# A nanobody against a PhnL family ATP-binding protein

Our target was a bacterial PhnL family phosphonate transport ATP-binding protein.

Target sequence: MYRLRVENLSKTFVLHHQHGIRLPVLANASLEVESGECVVLHGHSGSGKSTLLRSLYANYLPDQGHIWVKHNDEWLDIVQAPARDVLAVRRQTIGWVSQFLRVIPRISALEVVMQPLLDLGVSRDVCEDKASMLLTRLNVPERLWNLAPSTFSGGEQQRVNIARGFIVDYPILLLDEPTASLDAKNSAAVVDLILEAKARGAAVVGIFHDESVRNQVADRLHNMATVEAKNDH

Starting nanobody, numbered sequentially along the chain: EVQLVESGGGLVQPGGSLTLSCAASGSIYNFNIMAWYRQAPGKKRELVAGITIDDITVYADSVKGRFTISRDNAKNSVYLQMNSLRAEDTAVYYCAVAEPGSEELGHWGQGTLVTVSS

Co-folded model of the target and the binder:
């Protein structure tokens, strides 16, 4: 059963000044991901892996193509969907774990982790229990839970970021090098979380440069096409 | 809330090399686009080089083969390696970035002067 279908996605960024400079970043990218499958984006530097992944989270309006997401048992094209539907998809259907935590001053690590589940209307007691379990599994010392992550090491910040990304059981999970800043022990904990998400039927799309992590989570590699600048019109 | 600080400018002889650096501070990481522009006295600001989050690059024709742009996302920084410098490369060089999800270069540094002179 497919949860995600990307059809002929193309994107060019335009750097505005007198004559506009064009950066073609995706050309006819297509991808299908099944429930319980982890697909790893694979390709050279410059192949558009991060742009594709961010497009799946609706960060960019593509020039061409469609992104079909299985949302509430119906197919929704997030390229054409109104903003309220895209926000609903981000809230309950697609989770995003970036390589770095975007730090918000004065918000504790525990609160950062709970927020996605709180936004779904889950009681605070349940959210605290799940957040505490994830922070413990990711080796975040309890003394840090009530502190703002701005004071943490990069690895501690990333582990908070990962906990936030896994507190909701998203049907689709997008992972942008989540273990890049982590040691082997903490990377193993993240691998276990990914494998559990796959076992519950999540469709996972990821970028992993670490071969050991990639080999443990990936069901297949998706080869990115090279963007052809010379033959564009 | 993003502040860009350029460094590495200075006086250099023709044929010489310089490396410009730009570090972004604040709460935003993984910029969609990072770029270098330059402006010589009495001339319009022009693109020198740009690089996307995927390391897709573009260069002005006048610098191709001599300049190399690179980025380090962990350091939230962009670099410009300038080789085989010429007098016409003399300018104030500016760092600019587009936030994640934006194509617009919405944040600009104050510039660093590069002078290529005998």
């Amino acid at each position: 059963m497919y949860r995600l279908r990307v059809e002929n996605l193309s994107k060019t960024f335009v750097l505005h000044h007198q004559h506009g400079i064009r950066l073609p970043v995706l050309a006819n990218a297509s991808l299908e991901v099944e429930s319980g499958e982890c697909v790893v984006l694979h390709g050279h530097s410059g192949s558009g892996k991060s742009t594709l992944l961010r497009s799946l989270y609706a960060n960019y309006l593509p020039d061409q193509g469609h992104i079909w997401v299985k949302h509430n048992d119906e197919w929704l094209d997030i390229v054409q969907a109104p903003a309220r539907d895209v926000l609903a998809v981000r809230r309950q259907t697609i989770g995003w774990v970036s390589q770095f935590l975007r730090v918000i001053p004065r918000i504790s690590a525990l609160e950062v982790v709970m927020q996605p589940l709180l936004d779904l209307g889950v009681s605070r007691d349940v959210c605290e229990d799940k957040a505490s379990m994830l922070l413990t599994r990711l080796n975040v010392p309890e003394r840090l839970w009530n502190l703002a992550p701005s004071t943490f090491s990069g690895g501690e910040q990333q582990r908070v970021n990962i906990a936030r990304g896994f507190i909701v059981d998203y049907p689709i999970l997008l992972l942008d090098e989540p273990t890049a800043s982590l040691d082997a022990k903490n990377s193993a904990a993240v691998v276990d979380l990914i494998l559990e998400a796959k076992a519950r039927g999540a469709a996972v799309v990821g970028i992993f440069h670490d071969e050991s992590v990639r080999n443990q989570v990936a069901d297949r590699l998706h080869n990115m096409a090279t963007v052809e600048a010379k033959n564009d019109h | 809330e993003v502040q860009l600080v350029e460094s590495g400018g200075g006086l250099v002889q023709p044929g010489g090399s310089l490396t410009l650096s730009c570090a972004a501070s604040g709460s935003i990481y993984n910029f969609n686009i990072m770029a270098w522009y330059r402006q010589a006295p009495g001339k319009k600001r022009e693109l020198v080089a740009g690089i996307t989050i995927d390391d897709i690059t573009v260069y002005a024709d006048s610098v191709k083969g001599r300049f190399t742009i690179s980025r380090d996302n962990a350091k939230n920084s962009v670099y410009l390696q300038m080789n085989s410098l010429r007098a016409e490369d003399t300018a104030v060089y500016y760092c600019a970035v587009a936030e994640p999800g934006s194509e617009e270069l919405g944040h600009w540094g104050q510039g660093t002067l590069v002078t290529v002179s005998s």

Every structure here was modeled, and every statement about binding is a prediction from the modeled interface, not a measurement.

## Around the target's F13 and R54

We began in the binder's CDR3 with E103->I, which was predicted to impair binding. The glutamate had formed a salt bridge with target K11 and rested against F13. The isoleucine could not be placed reliably, so losing the charge pair was only a likely explanation. The starting nanobody remained our baseline, the best design so far.

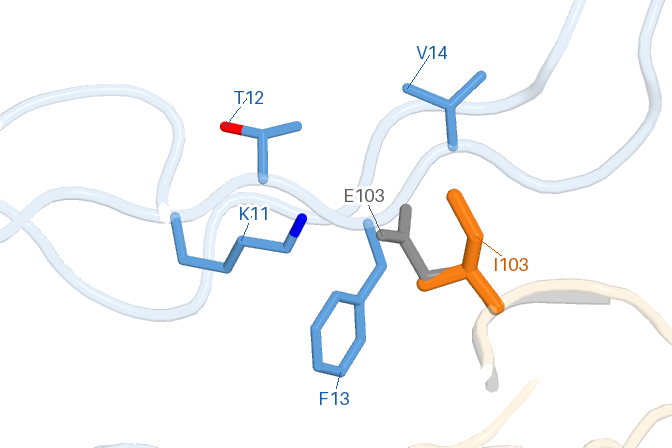
E103->I is shown with target K11 and F13, with the old side chain in gray, the new one in orange and target residues in blue. Each close-up shows one of several predicted models, with close polar atoms joined by dashes; the discussion ignores those that don't recur across predictions.

In CDR2, I53->V was expected to leave affinity about the same. Valine is one carbon shorter, yet it still reached target S50 and R54, so that carbon seemed dispensable. The baseline kept isoleucine.

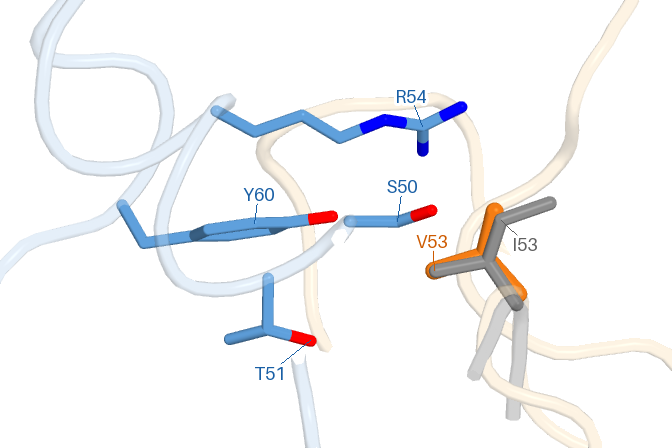
I53->V is shown with target S50, T51, R54 and Y60.

Next came N32->Q in CDR1, which was predicted to stabilize the complex. The asparagine had lain against target F13 and Y60 and hydrogen-bonded to Y60. Glutamine kept all of that and added hydrogen bonds to target T51 and R54, probably because its extra methylene carried the amide farther. Elsewhere, binder T52 met target L23, while binder E103 and the G101 backbone engaged target Y60. This design became the baseline.

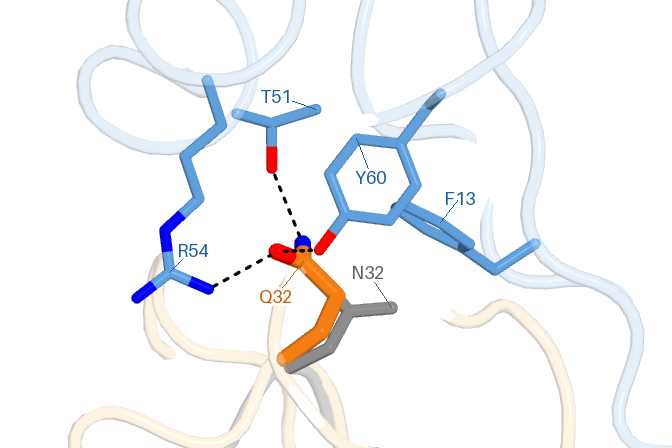
N32->Q is shown with target F13, T51, R54 and Y60.

One residue along, I33->L left predicted binding essentially unchanged. Isoleucine had touched target F13 and L15, whereas leucine reached only F13. Meanwhile, binder Y37 gained a hydrogen bond to the target's H16 backbone, and binder E99 a salt bridge to target R102. Gains and losses may have canceled, and the substitution was not kept.

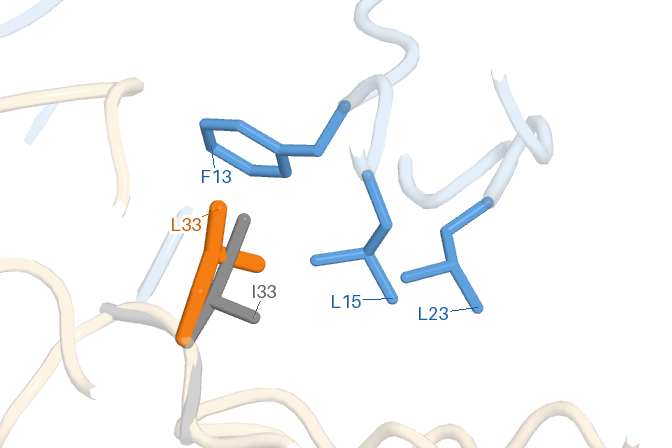
I33->L is shown with target F13, L15 and L23.

## Along CDR1 and CDR2

With S27->D in CDR1, the complex was predicted to be about as stable as before. Serine had only grazed target R102 and V103, and aspartate formed a salt bridge with R102. Why no benefit? A charged group gives up favorable interactions with water when it pairs, and that cost may have offset the gain. Serine stayed.

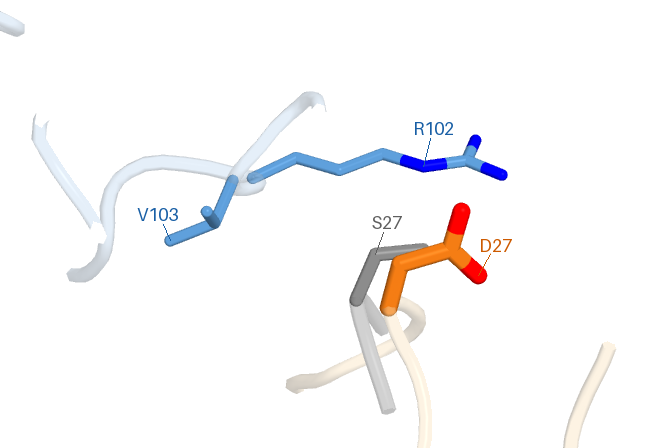
S27->D is shown with target R102 and V103.

The CDR2 substitution Y59->F was expected to make little difference to affinity. Neither ring made a lasting contact with the target, so the hydroxyl apparently had no role at the interface. The baseline stood.

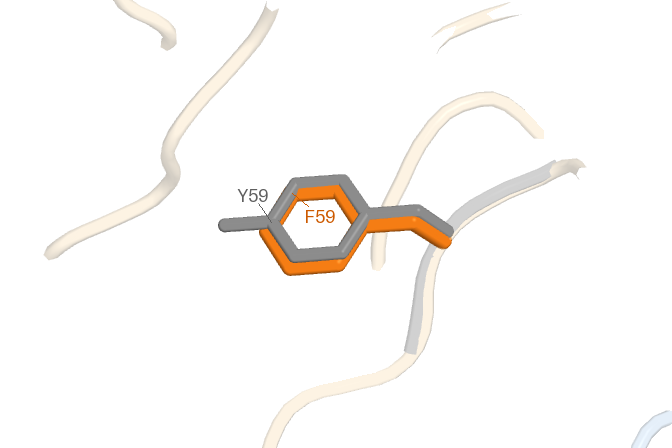
Y59->F is shown, with no target residue near enough to be drawn.

Back at binder position 53, I53->W was predicted to destabilize the complex. Tryptophan stayed against target R54 but exchanged S50 for F100. Around it, the hydrogen bonds from the binder's N30 backbone to target R54 and from binder Q32 to target T51 disappeared, and binder T52 left target L23. The bulky ring probably disturbed its neighbors, and the design was set aside.

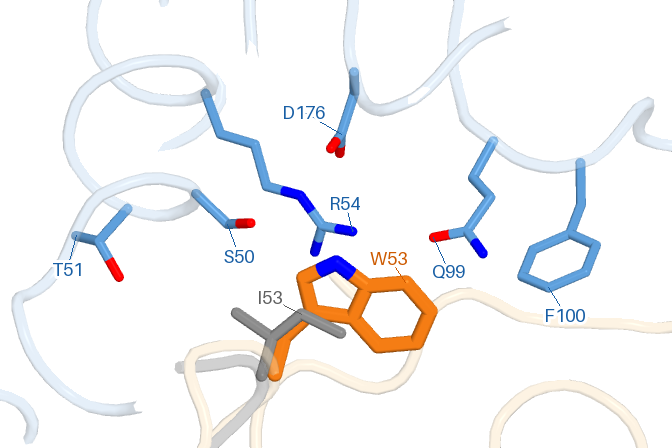
I53->W is shown with target S50, T51, R54 and F100.

## The target's L15, I21 and L23

In CDR3, L105->H was expected to reduce affinity. Leucine had made a hydrophobic contact with target L15, while the more polar histidine found no steady partner. Binder G101 and E103 also lost their hold on target Y60. New contacts from framework residues N73 and A74 to target F100 apparently did not compensate, so leucine stayed.

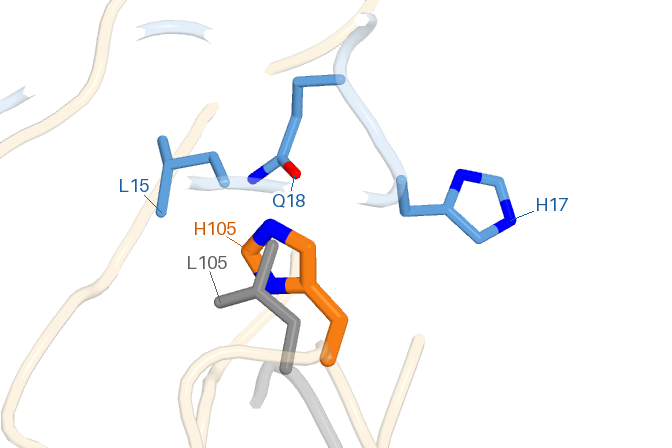
L105->H is shown with target L15, H17 and Q18.

At the same position, L105->V was predicted to impair binding. Valine still touched target L15, but the nanobody shifted. Binder Y29 picked up target R54 and binder T52 met target F13, while binder N30 and Q32 lost their hydrogen bonds to R54, and Q32 its bond to target T51. Hydrophobicity alone seemed insufficient here, and leucine's reach may have mattered too. The baseline was unchanged.

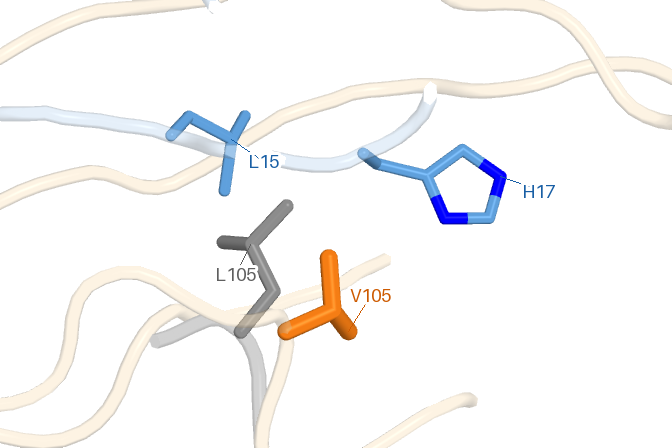
L105->V is shown with target L15 and H17, with the old binder laid onto the new pose.

Then V58->A, in CDR2, was expected to enhance affinity. Valine had touched target I21 and L23, and alanine kept only L23. But consider the neighbors: binder D54 now lay against target V25, and binder I56 against target L23. A smaller side chain may have let the loop settle more closely. This substitution joined N32->Q in the baseline.

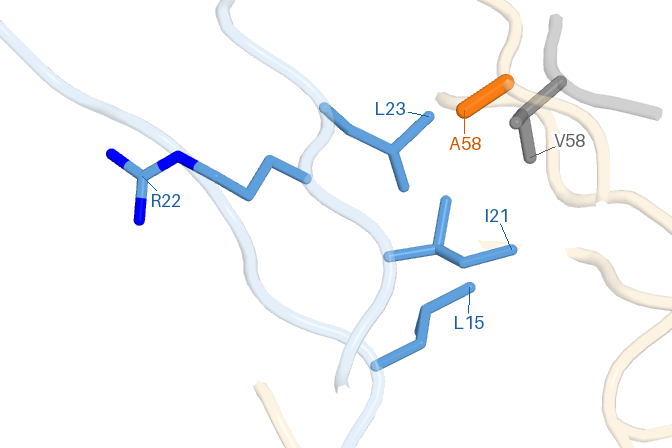
V58->A is shown with target L15, I21, R22 and L23.

## Around the target's Y60

Returning to CDR1, we came to Q32->Y, which was predicted to destabilize the complex severely. Tyrosine still leaned on target Y60, but it gave up the F13 contact and the hydrogen bonds to T51, R54 and Y60. Binder I28 and N30 lost contacts too, although binder Y29 gained some. A rigid aromatic ring seemed a poor replacement for a flexible amide that can both donate and accept hydrogen bonds. Glutamine stayed.

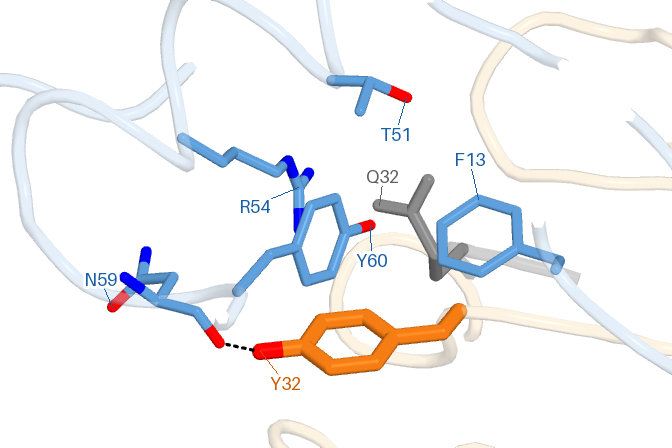
Q32->Y is shown with target F13, T51, R54 and Y60.

For S102->D in CDR3, no real change in binding was predicted. Serine and aspartate each merely brushed target Y60, and the new charge had no evident partner. It was not carried forward.

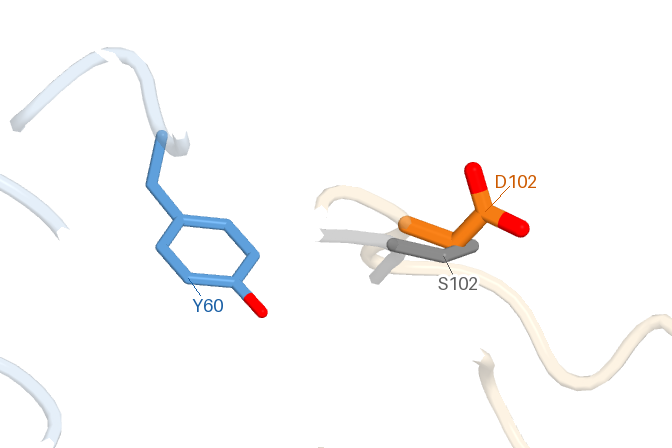
S102->D is shown with target Y60.

Next door, G101->S was predicted to improve binding. The glycine backbone had hydrogen-bonded to target Y60. Serine only skimmed target N59 and Y60, and the bond to Y60 now came from the backbone of binder P100. These contacts did not clearly explain the gain, though replacing a flexible glycine may have favored a useful loop shape. This design became the baseline, carrying N32->Q and V58->A with it.

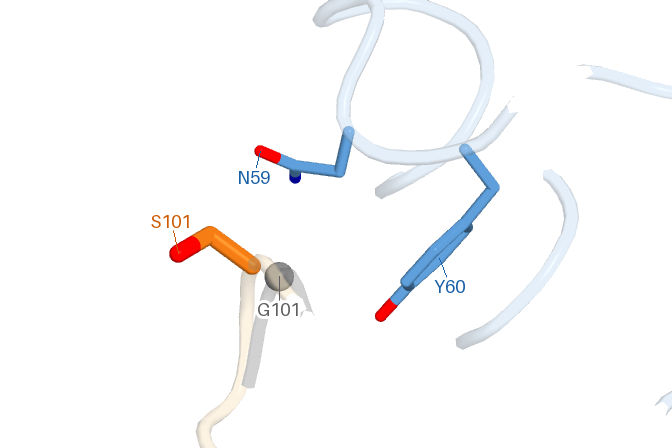
G101->S is shown with target N59 and Y60.

## The target's basic side chains

In CDR1, N30->W was expected to reduce affinity sharply. The backbone bond to target R54 and the contact with F100 survived, but asparagine's hydrogen bond to target Q99 gave way to simple packing. Binder S27 also lost target V103, while binder Y37 gained target H16. The missing bond, the added bulk or both may have been responsible, and the baseline kept asparagine.

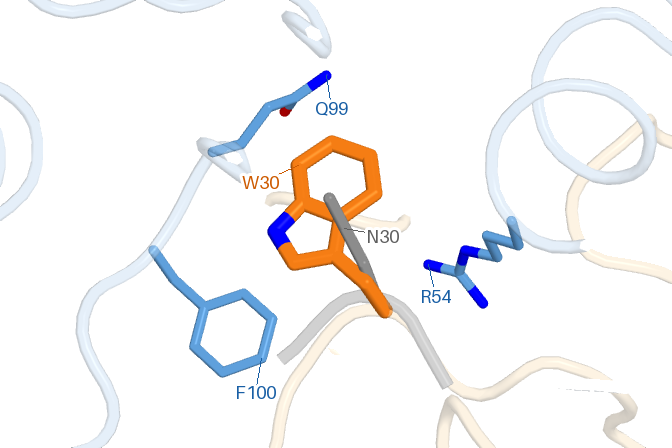
N30->W is shown with target R54, Q99 and F100.

The CDR3 substitution E99->N was predicted to impair binding greatly. In the baseline, glutamate formed a salt bridge with target R102, whereas the shorter, neutral asparagine held no persistent contact. The nanobody moved: binder Y29 engaged target R54, while binder S27, I28 and N30 lost contacts with target V103, R102 and R54, respectively. The charge pair may therefore have helped position CDR1 as well. Glutamate was retained.

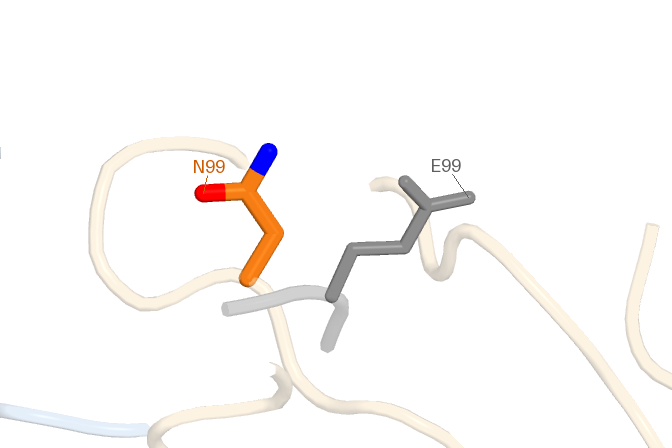
E99->N is shown with the old binder laid onto the new pose and no target residue near enough to be drawn.

In CDR2, I53->D was predicted to destabilize the complex strongly. Aspartate made a salt bridge with target R54, and binder D54 gained a hydrogen bond to target S50. However, isoleucine's packing against S50 and R54 was gone, as were the bonds from binder N30 to target R54 and binder Q32 to target T51. Taken with valine and tryptophan, this suggested that the site suited a modest aliphatic side chain. Isoleucine stayed.

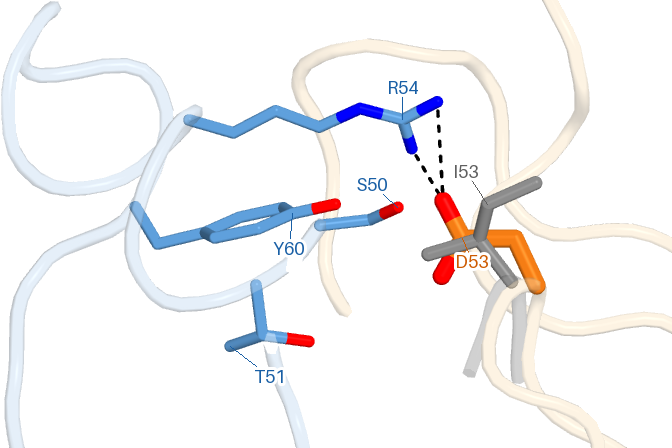
I53->D is shown with target S50, T51, R54 and Y60.

The CDR3 substitution E103->I, now made on the current baseline, was expected to reduce affinity by a wide margin. Isoleucine preserved the contacts with target F13 and Y60 but lost the salt bridge to K11 and the hydrogen bond to the L61 backbone. Binder S27 also slipped off target V103. Since the local packing survived, the carboxylate was probably what mattered, and the baseline kept it.

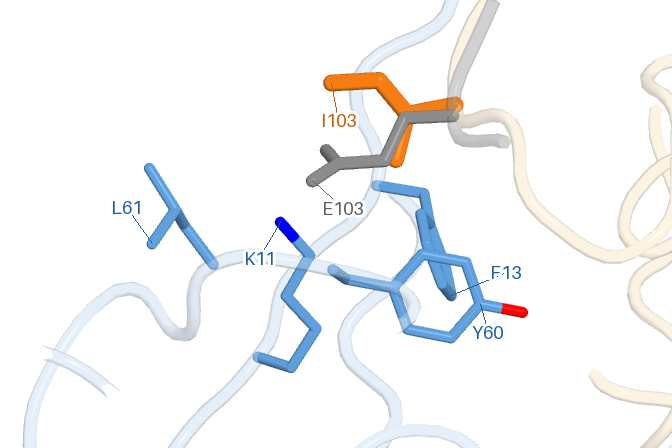
E103->I is shown with target K11, F13, Y60 and L61.

## The interface as a whole

The best design combined N32->Q, V58->A and G101->S. It was predicted to improve binding greatly over the starting nanobody, and its interface was modeled with confidence.

Final sequence: EVQLVESGGGLVQPGGSLTLSCAASGSIYNFQIMAWYRQAPGKKRELVAGITIDDITAYADSVKGRFTISRDNAKNSVYLQMNSLRAEDTAVYYCAVAEPSSEELGHWGQGTLVTVSS

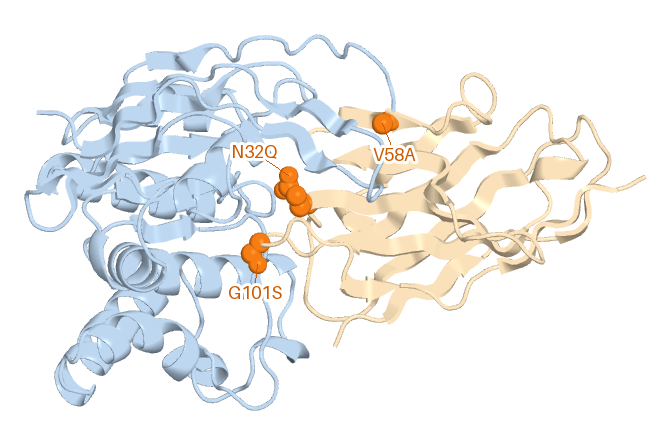
The whole final complex is shown with the target in pale blue, the binder in pale orange and the side chains changed by N32->Q, V58->A and G101->S as orange spheres.

So what did this target want from a binder? In CDR1, the predictions favored amides: glutamine at 32, reaching target T51, R54 and Y60, and asparagine at 30, bonding to target Q99. In CDR3, they favored glutamates at 99 and 103, opposite target R102 and K11, along with serine over glycine at 101 and leucine at 105 against target L15.

In CDR2, they favored isoleucine or valine at 53 and a small alanine at 58. Binder D54 hydrogen-bonded to the target backbone at G46 and K49 through T51, while binder L47, T52 and I56 covered the hydrophobic surface formed by target L15, I21, L23 and V25. Those binder positions were never varied, so their importance could only be inferred from the models.

The substitutions tried at binder positions 27, 33, 59 and 102 made little predicted difference. The predictions argued against large aromatics at 30, 32 and 53, against removing the charge at 99 or 103, and against a shorter or more polar residue at 105. They also disfavored aspartate at 53, where a new salt bridge came at the expense of packing and the surrounding hydrogen bonds.